# Designing a nanobody against a NifU family protein

The target is a NifU family protein from Actinomycetes, and the sequence used here may represent just one domain of it. The site in question combines strands and loops near its N-terminus with neighbouring helices, presenting both nonpolar side chains and polar groups.

Target sequence: MSEQSLAPIPMHPEPVSHDSLALRWVIPAGLIPCGVPVALPRPLAELFDEGLLVKALVEESAIWLWIGEGQSWSTLGVQVRSALGESLRHLDQWRIESDDETVLNLVATGVLDGPVGDVIRSHGGCVELACVTGNTVTVRMSGACSSCPAIGFTLRNRIEQEIRRRYSSLDKVLAA

The binder is a nanobody of 112 residues, with three variable loops (CDR1, CDR2 and CDR3) on a supporting framework.

Starting design: EVQLVESGGGLVQAGGSLRLSCVASGITIEDHFMAWYRQPPGNERDWVATIVGSLTDYADSVKGRFTVSRDNAKNTLYLQMNSLEPEDTATYYCWDISNRIWGQGTLVTVSS

The two are predicted to dock like this:
């Protein structure tokens, strides 16, 4: 890839709750179609061939990469960052199959485990992902916040807003 | 025991400079995947900068003003912050991404 006509693609990892084998690599939105990669540029493909990477998923502004069991990001981090960076210079070599429900499930889970979920839990509530059907997310709220319709409506709207930021095709968030 | 301890925060006038340090113990951070995040008062943590090997990445809001570096002999990560603005007021955290370890933070207050 020509170094003179392209700015370096910014990227950084974000933590993933409850999955030490994954990192969510934030990248500019819209570089790669969302879904499951079925073909990758050589640098990333080689890491999959060697069993160092085992899974990938693309959301609108991030790519998720899973390292193999028995591996650690402390030993693979530099290699994976370098391979991802080089692979993003070859966008035409990425082939992605759509899997909207898998992507939306991942995004919704991340939102509920993140700061929006923390606010709910700080008020004595609990929120869980009940299901994803098409572009609709259903959540189950319980505890202190489930007994007040106005609070429940406000919290559901905040969840919907955060999911839509990462998954723009979201239809709506329903309460179970 | 593995620890990351940030220091170097404080009160500074707009336009000033500070250098933050993050000293690691219990691990060697050479070539580790390290980052700086900041949490403005009443807000979520925001990414500031990442260093892995020789590669550095910066949030747009700090690019050109902040520089991340490390000193392997001192097992220390640095964030040089120049041309500080009131919007840079936050608690700054260092993070060892690879080991999922956060420091406890150091407060930076930029007054106008």

All structures and binding outcomes here are computed predictions, not measurements. Residues are numbered sequentially along each chain, without an antibody numbering scheme, and mutations are always in the binder.

In the starting model, F33 of CDR1 lies against the target's P13, W25, G77 and R81. In CDR2, V52 touches the target's V78 and R81, L55 also meets R81, and D57 forms a salt bridge with it. In CDR3, W95, I97 and S98 rest on the target's P15, L23 and S74, respectively, while R100 reaches its V16 and S20. From the framework, W47 meets the target's H12, and Y37 hydrogen bonds to the backbone of its P13. Each design is made from the best design so far and compared with it.

1. The first design combines F33Q in CDR1 with I97H in CDR3, and is predicted to impair binding severely. No reliable pose emerges, so only the original contacts can guide an explanation. F33 covers the target's P13, W25, G77 and R81, and I97 sits against its L23. Both mutations put polar groups on a largely nonpolar surface, where they may give up water without finding hydrogen-bond partners. The starting design is retained.

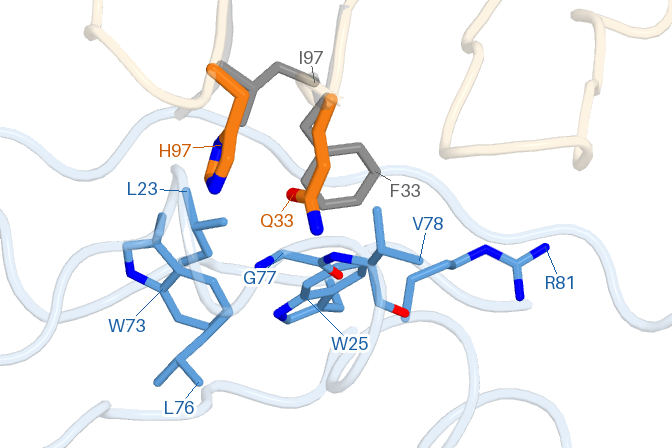
F33Q and I97H laid onto the earlier pose near the target's L23, W25, G77 and R81, with old side chains in gray, new ones in orange and target residues in blue. Here and below, any dashes link polar atoms that lie close in one sampled model; the description keeps to bonds found in a majority of the models.

2. With F33W in CDR1 and S98G in CDR3, the modelled interface deteriorates. Tryptophan keeps the contacts with the target's P13, W25 and G77 but loses R81, so the larger ring brings no wider coverage. Glycine only grazes the target's S72, W73 and S74, where serine rested on S74. The binder's R100 gains a hydrogen bond to the backbone of the target's A22, while framework E44 comes near the like-charged target residue E162. Either mutation could be responsible, and neither is kept.

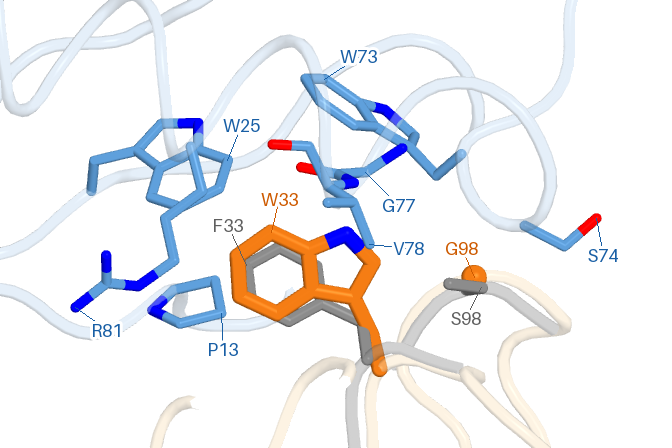
F33W and S98G beside the target's P13, W25, S74, G77 and R81.

3. The CDR2 mutations T50V and G53A are predicted to diminish binding sharply. Beforehand, T50 lightly touches the target's H12 and P13, and G53 just reaches its V78; afterwards the binder has no dependable placement. Valine removes a hydroxyl group and alanine restricts the backbone, which might disturb the loop, but such faint contacts do not explain so large a loss. The pair is discarded.

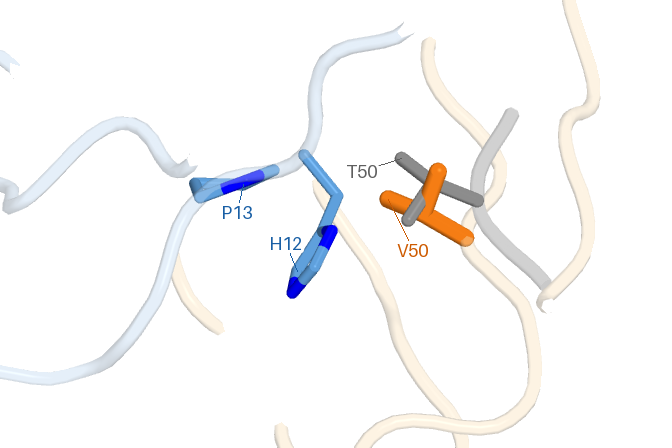
T50V near the target's H12 and P13.

4. Pairing D57Q in CDR2 with I97L in CDR3 is predicted to impair binding. Glutamine replaces the salt bridge to the target's R81 with a neutral hydrogen bond and adds another to the backbone of its M11. Leucine meets the target's L23 much as isoleucine does, and the binder's E44 again approaches the target's E162. Lost charge attraction is a plausible cost, although the design does not isolate it. The starting design remains the best so far.

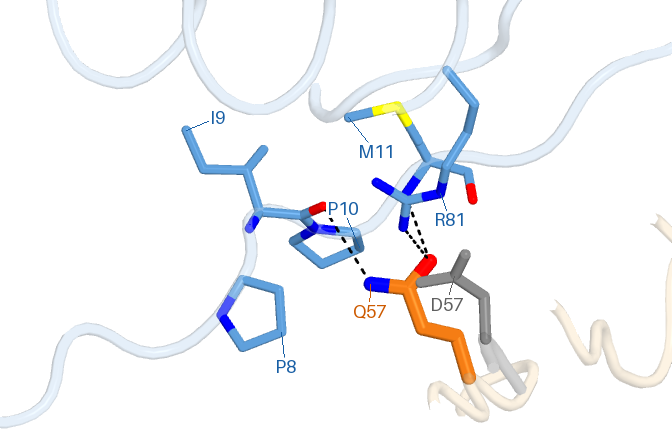
D57Q with the target's P10, M11 and R81.

5. When D31N in CDR1 accompanies D57S in CDR2, the modelled interface deteriorates. Residue 31 is peripheral, trading a faint contact with the target's V78 for one with its S74. The clearer difference is at 57, where the short, uncharged serine only brushes the target's R81 and the salt bridge disappears. This suggests that aspartate is useful here, though both mutations remove a negative charge. Neither is carried forward.

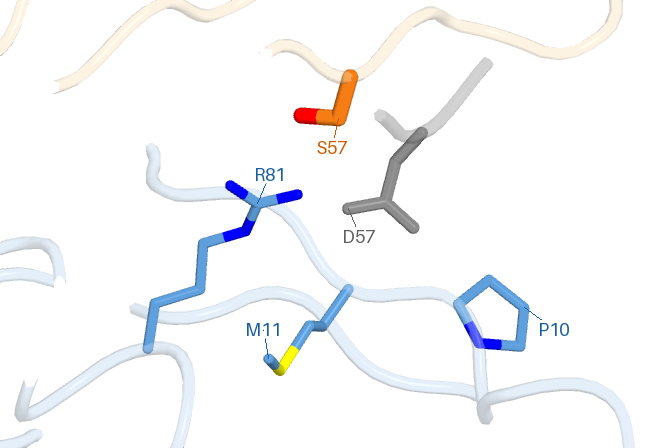
D57S with the target's P10, M11 and R81.

6. Two CDR3 mutations, S98G and R100Q, are together predicted to improve binding. Glycine again lies lightly against the target's S72, W73 and S74. Glutamine stays on the target's S20 but gives up arginine's hydrogen bond to the backbone of V16. Elsewhere, the binder's F33 gains the target's L23 and V52 gains its G77, despite E44 lying near the target's E162. Smaller side chains may let the binder settle closer. Because S98G also occurs in design 2, F33W now looks the likelier liability there. Both mutations are kept in the new best design so far.

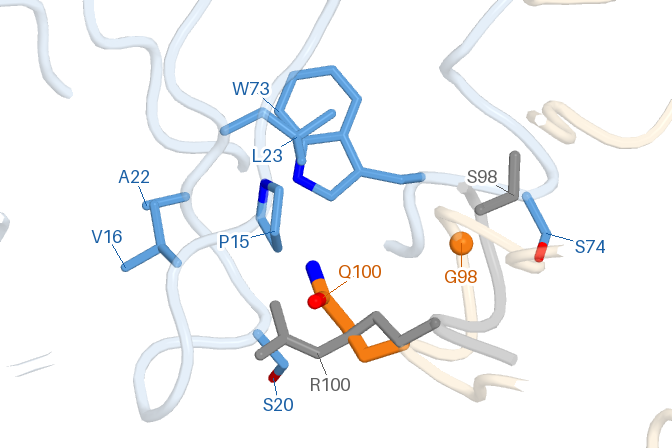
R100Q and S98G with the target's V16, S20, W73 and S74.

7. The CDR1 pair H32T and F33M is predicted to boost binding. Residue 32 shifts from a slight contact with the target's S74 to one with its V78. Methionine keeps the target's W25 and G77, releases P13 and L23, and reaches W73; its flexible, nonpolar chain may fit the tryptophans better than a rigid ring does. The binder's T50 now meets the target's H12, D57 hydrogen bonds to the backbone of its M11, and E44 is no longer close to its E162. Against these gains, Y37 loses its hydrogen bond to the target's P13 and V52 leaves its G77. Credit belongs to the pair, and both are carried forward.

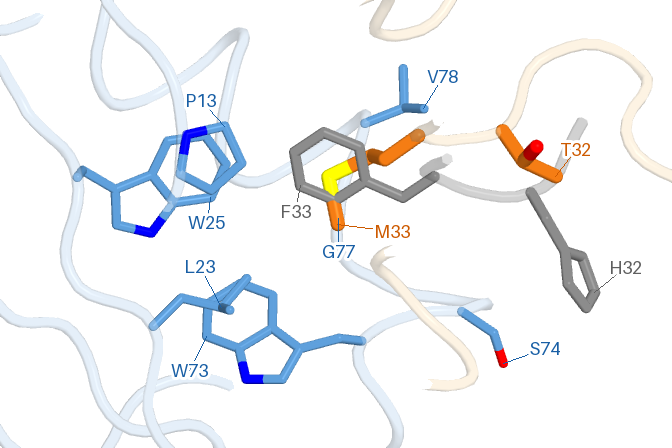
F33M and H32T with the target's W25, W73, S74, G77 and V78.

8. With T56L in CDR2 and I97A in CDR3, the modelled interface improves. Residue 56 has no persistent target contact in either form. Isoleucine at 97 presses against the target's P13 and L23, whereas alanine only skims these residues and W73. The binder's W95 now takes up P13 and L23, and G98 forms a backbone-to-backbone hydrogen bond with the target's S74. Trimming one side chain thus appears to make room for its neighbours, although an indirect effect of T56L cannot be excluded. This becomes the best design so far.

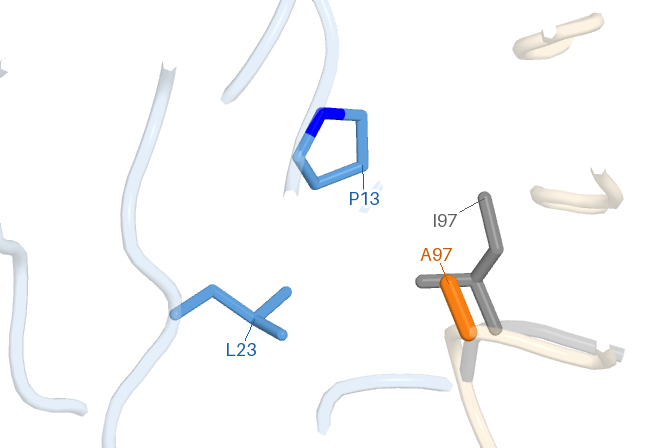
I97A beside the target's P13 and L23.

9. Introducing L55F and D57S into CDR2 leaves predicted binding essentially unchanged. Phenylalanine keeps leucine's contact with the target's R81 but loses P8. Serine preserves the hydrogen bond to the backbone of the target's M11 while giving up the salt bridge to R81. The bridge is therefore dispensable in this combination, perhaps because the M11 bond, absent in design 5, holds the loop, or because phenylalanine compensates. With no gain, L55 and D57 stay.

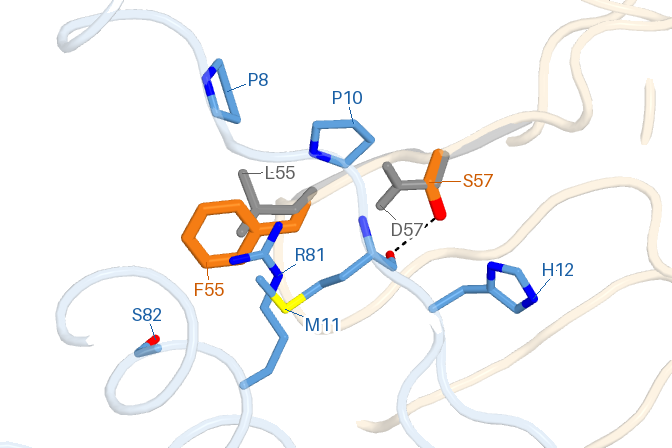
L55F and D57S with the target's P8, M11 and R81.

10. The CDR3 mutations G98S and N99D are predicted to diminish binding. Restoring serine at 98 retains contact with the target's S74 but loses the backbone hydrogen bond, and aspartate at 99 loses asparagine's light touch on the same residue. The binder's Q100 also leaves the target's S20, although T50 gains its P13. Glycine may permit a backbone approach that serine hinders, but the added charge could matter too. Both mutations are dropped.

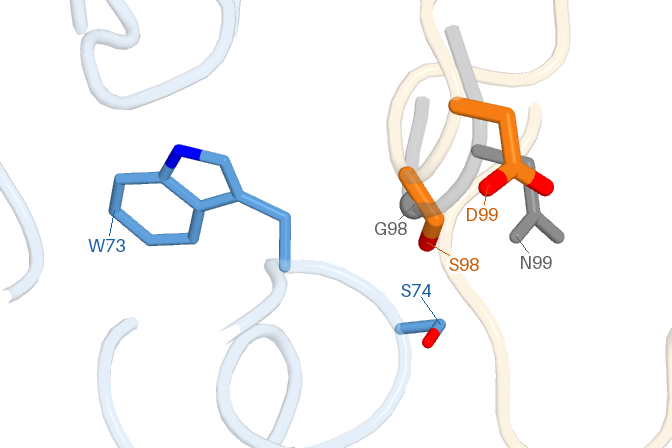
G98S and N99D near the target's W73 and S74.

11. Combining D57M in CDR2 with W95R in CDR3 makes the modelled interface deteriorate greatly. The binder adopts a different pose. Methionine lies along the target's M11, H12, P13 and R81 without aspartate's hydrogen bond or salt bridge. Arginine scarcely reaches the target's P15, whereas tryptophan spans P13, E14, P15 and L23. A charged, flexible chain is probably a poor substitute for a broad ring against prolines and leucine, though the polar losses at 57 may contribute. The best design so far stands.

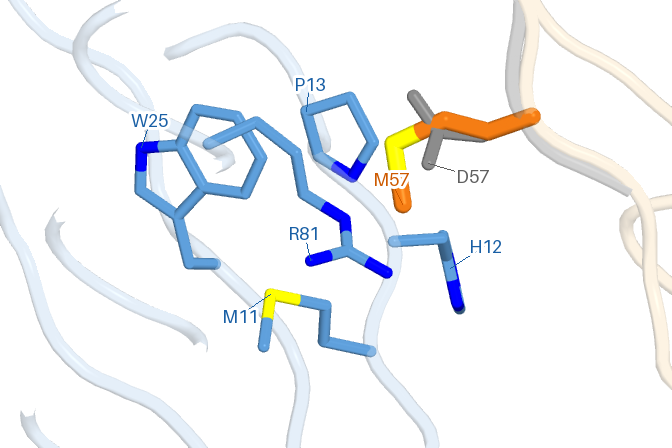
D57M with the target's M11, H12, P13 and R81, showing the old binder laid onto the new pose.

12. A design carrying D57Y in CDR2 and Q100L in CDR3 is predicted to impair binding heavily. Its pose is too uncertain for new contacts to be assigned. Tyrosine puts a bulky ring where aspartate engages the target's M11 and R81. Leucine removes the amide of Q100, a residue that in the best design so far rests on the target's S20 and hydrogen bonds to its backbone. Polar attachments may thus be lost from both loops, and neither mutation is retained.

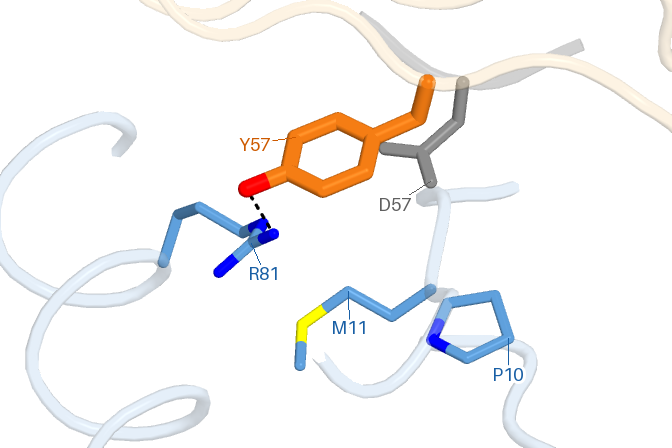
D57Y near the target's P10, M11 and R81.

13. With T50S in CDR2 and A97V in CDR3, the modelled interface deteriorates. Serine lacks threonine's methyl group and only brushes the target's M11 and H12, loosening the H12 contact. Valine sits more firmly on the target's P13 and L23 than alanine does. The binder's Y37 regains its hydrogen bond to the target's P13, but L55 loses its P8. These shifts toward the earlier arrangement suggest that bulk at 97 is unhelpful, though T50S may share the cost. T50 and A97 remain.

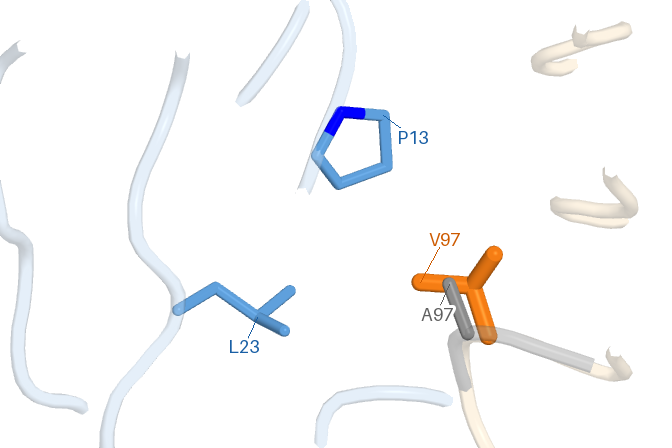
A97V beside the target's P13 and L23.

14. Replacing two glycines, through G53R in CDR2 and G98Q in CDR3, is predicted to diminish binding greatly. Arginine makes fuller contact with the target's V78. Glutamine keeps the backbone bond to the target's S74, lies against W73, S74 and G77, and adds hydrogen bonds to the backbone of S74 and V78. However, the binder's M33 moves from the target's W73 to P13 and R81, E44 loses its V119, and Q100 loses its S20. The local gains seem to come at the expense of the wider fit, and both glycines are retained.

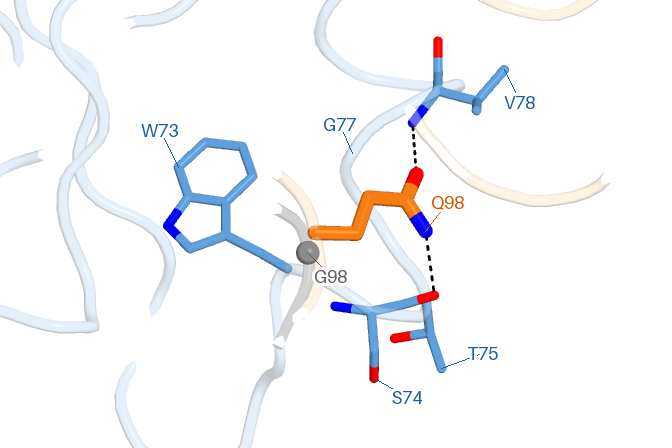
G98Q with the target's W73, S74, G77 and V78.

15. V52D in CDR2 together with G98L in CDR3 is predicted to impair binding severely. Aspartate gains a salt bridge to the target's R81 but abandons valine's nonpolar contact with V78. Leucine meets the target's W73 and G77 and loses the backbone bond to S74. The binder's M33 again exchanges the target's W73 for P13 and R81, while E44 loses its V119 and L55 its R81. The resemblance to design 14 suggests that a large residue at 98 displaces M33. The pair is set aside.

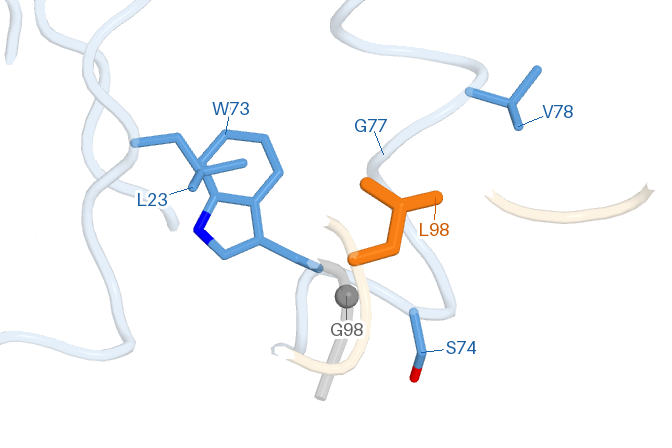
G98L with the target's L23, W73, S74 and G77.

16. With T50R in CDR2 and Q100A in CDR3, the modelled interface deteriorates drastically. No trustworthy pose is found. A long, charged arginine may not fit where threonine meets the target's H12, and alanine cannot reproduce glutamine's reach to its S20. The two effects cannot be separated, and the best design so far is unchanged.

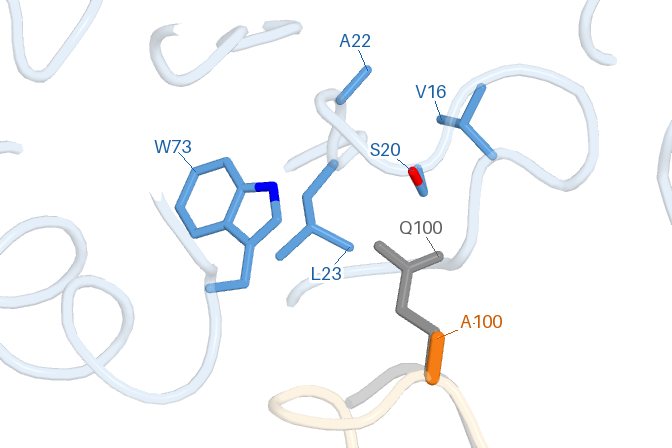
Q100A laid onto the earlier pose near the target's V16, S20, A22 and L23.

17. D57Y in CDR2, this time with G98E in CDR3, is predicted to diminish binding steeply. The binder again lacks a credible placement. Tyrosine may disrupt aspartate's bonds to the target's M11 and R81, while glutamate adds bulk and charge where glycine approaches the backbone of its S74. Both designs containing D57Y lose a defined pose, which casts suspicion on that mutation without isolating it. Neither change is kept.

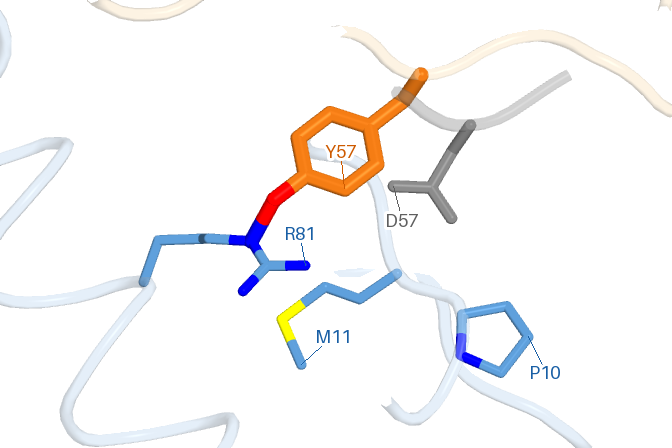
D57Y alongside the target's P10, M11 and R81.

The best design overall is design 8, which carries H32T, F33M, T56L, I97A, S98G and R100Q. It is predicted to bind far better than the starting design, and its interface is modelled with confidence.

Final design: EVQLVESGGGLVQAGGSLRLSCVASGITIEDTMMAWYRQPPGNERDWVATIVGSLLDYADSVKGRFTVSRDNAKNTLYLQMNSLEPEDTATYYCWDAGNQIWGQGTLVTVSS

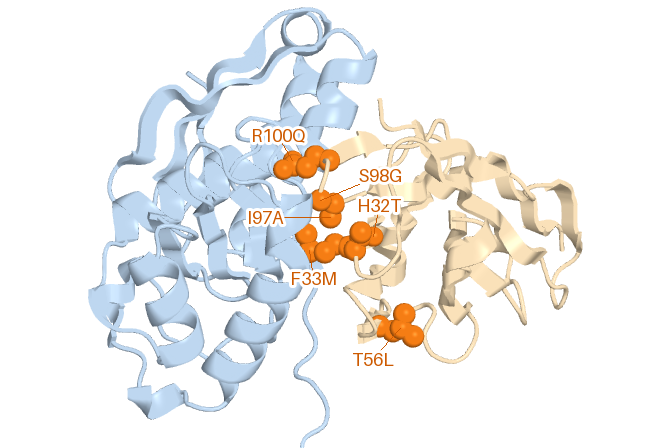
The final complex, with the target in pale blue, the binder in pale orange and the side chains that differ from the start as orange spheres.

For this target, the predictions favor nonpolar side chains that fit without crowding. A broad aromatic W95 covers the target's P13, E14, P15 and L23, and a flexible M33 meets its W25, W73 and G77. Small residues nearby appear to help: alanine at 97 leaves room for W95, and glycine at 98 allows a backbone hydrogen bond to the target's S74. In CDR2, V52 and L55 supply aliphatic contacts around the target's V78, R81 and P8, while a compact T50 joins framework W47 at its H12.

The favored polar residues are Q100, bonding to the backbone of the target's S20, and D57, engaging its M11 and R81, although serine at 57 is tolerated alongside L55F. Framework E44, never varied, lies against the target's P115, V116 and V119 and forms a salt bridge with its R158.

Since the mutations come in pairs, warnings about individual positions are inferences. The predictions argue against bulk at 57, 97 and 98, glutamine or tryptophan at 33, charge at 50, 52 or 95, replacing G53, and nonpolar residues at 100. They favor preserving the fit of the whole interface over adding a local hydrogen bond or salt bridge at its expense.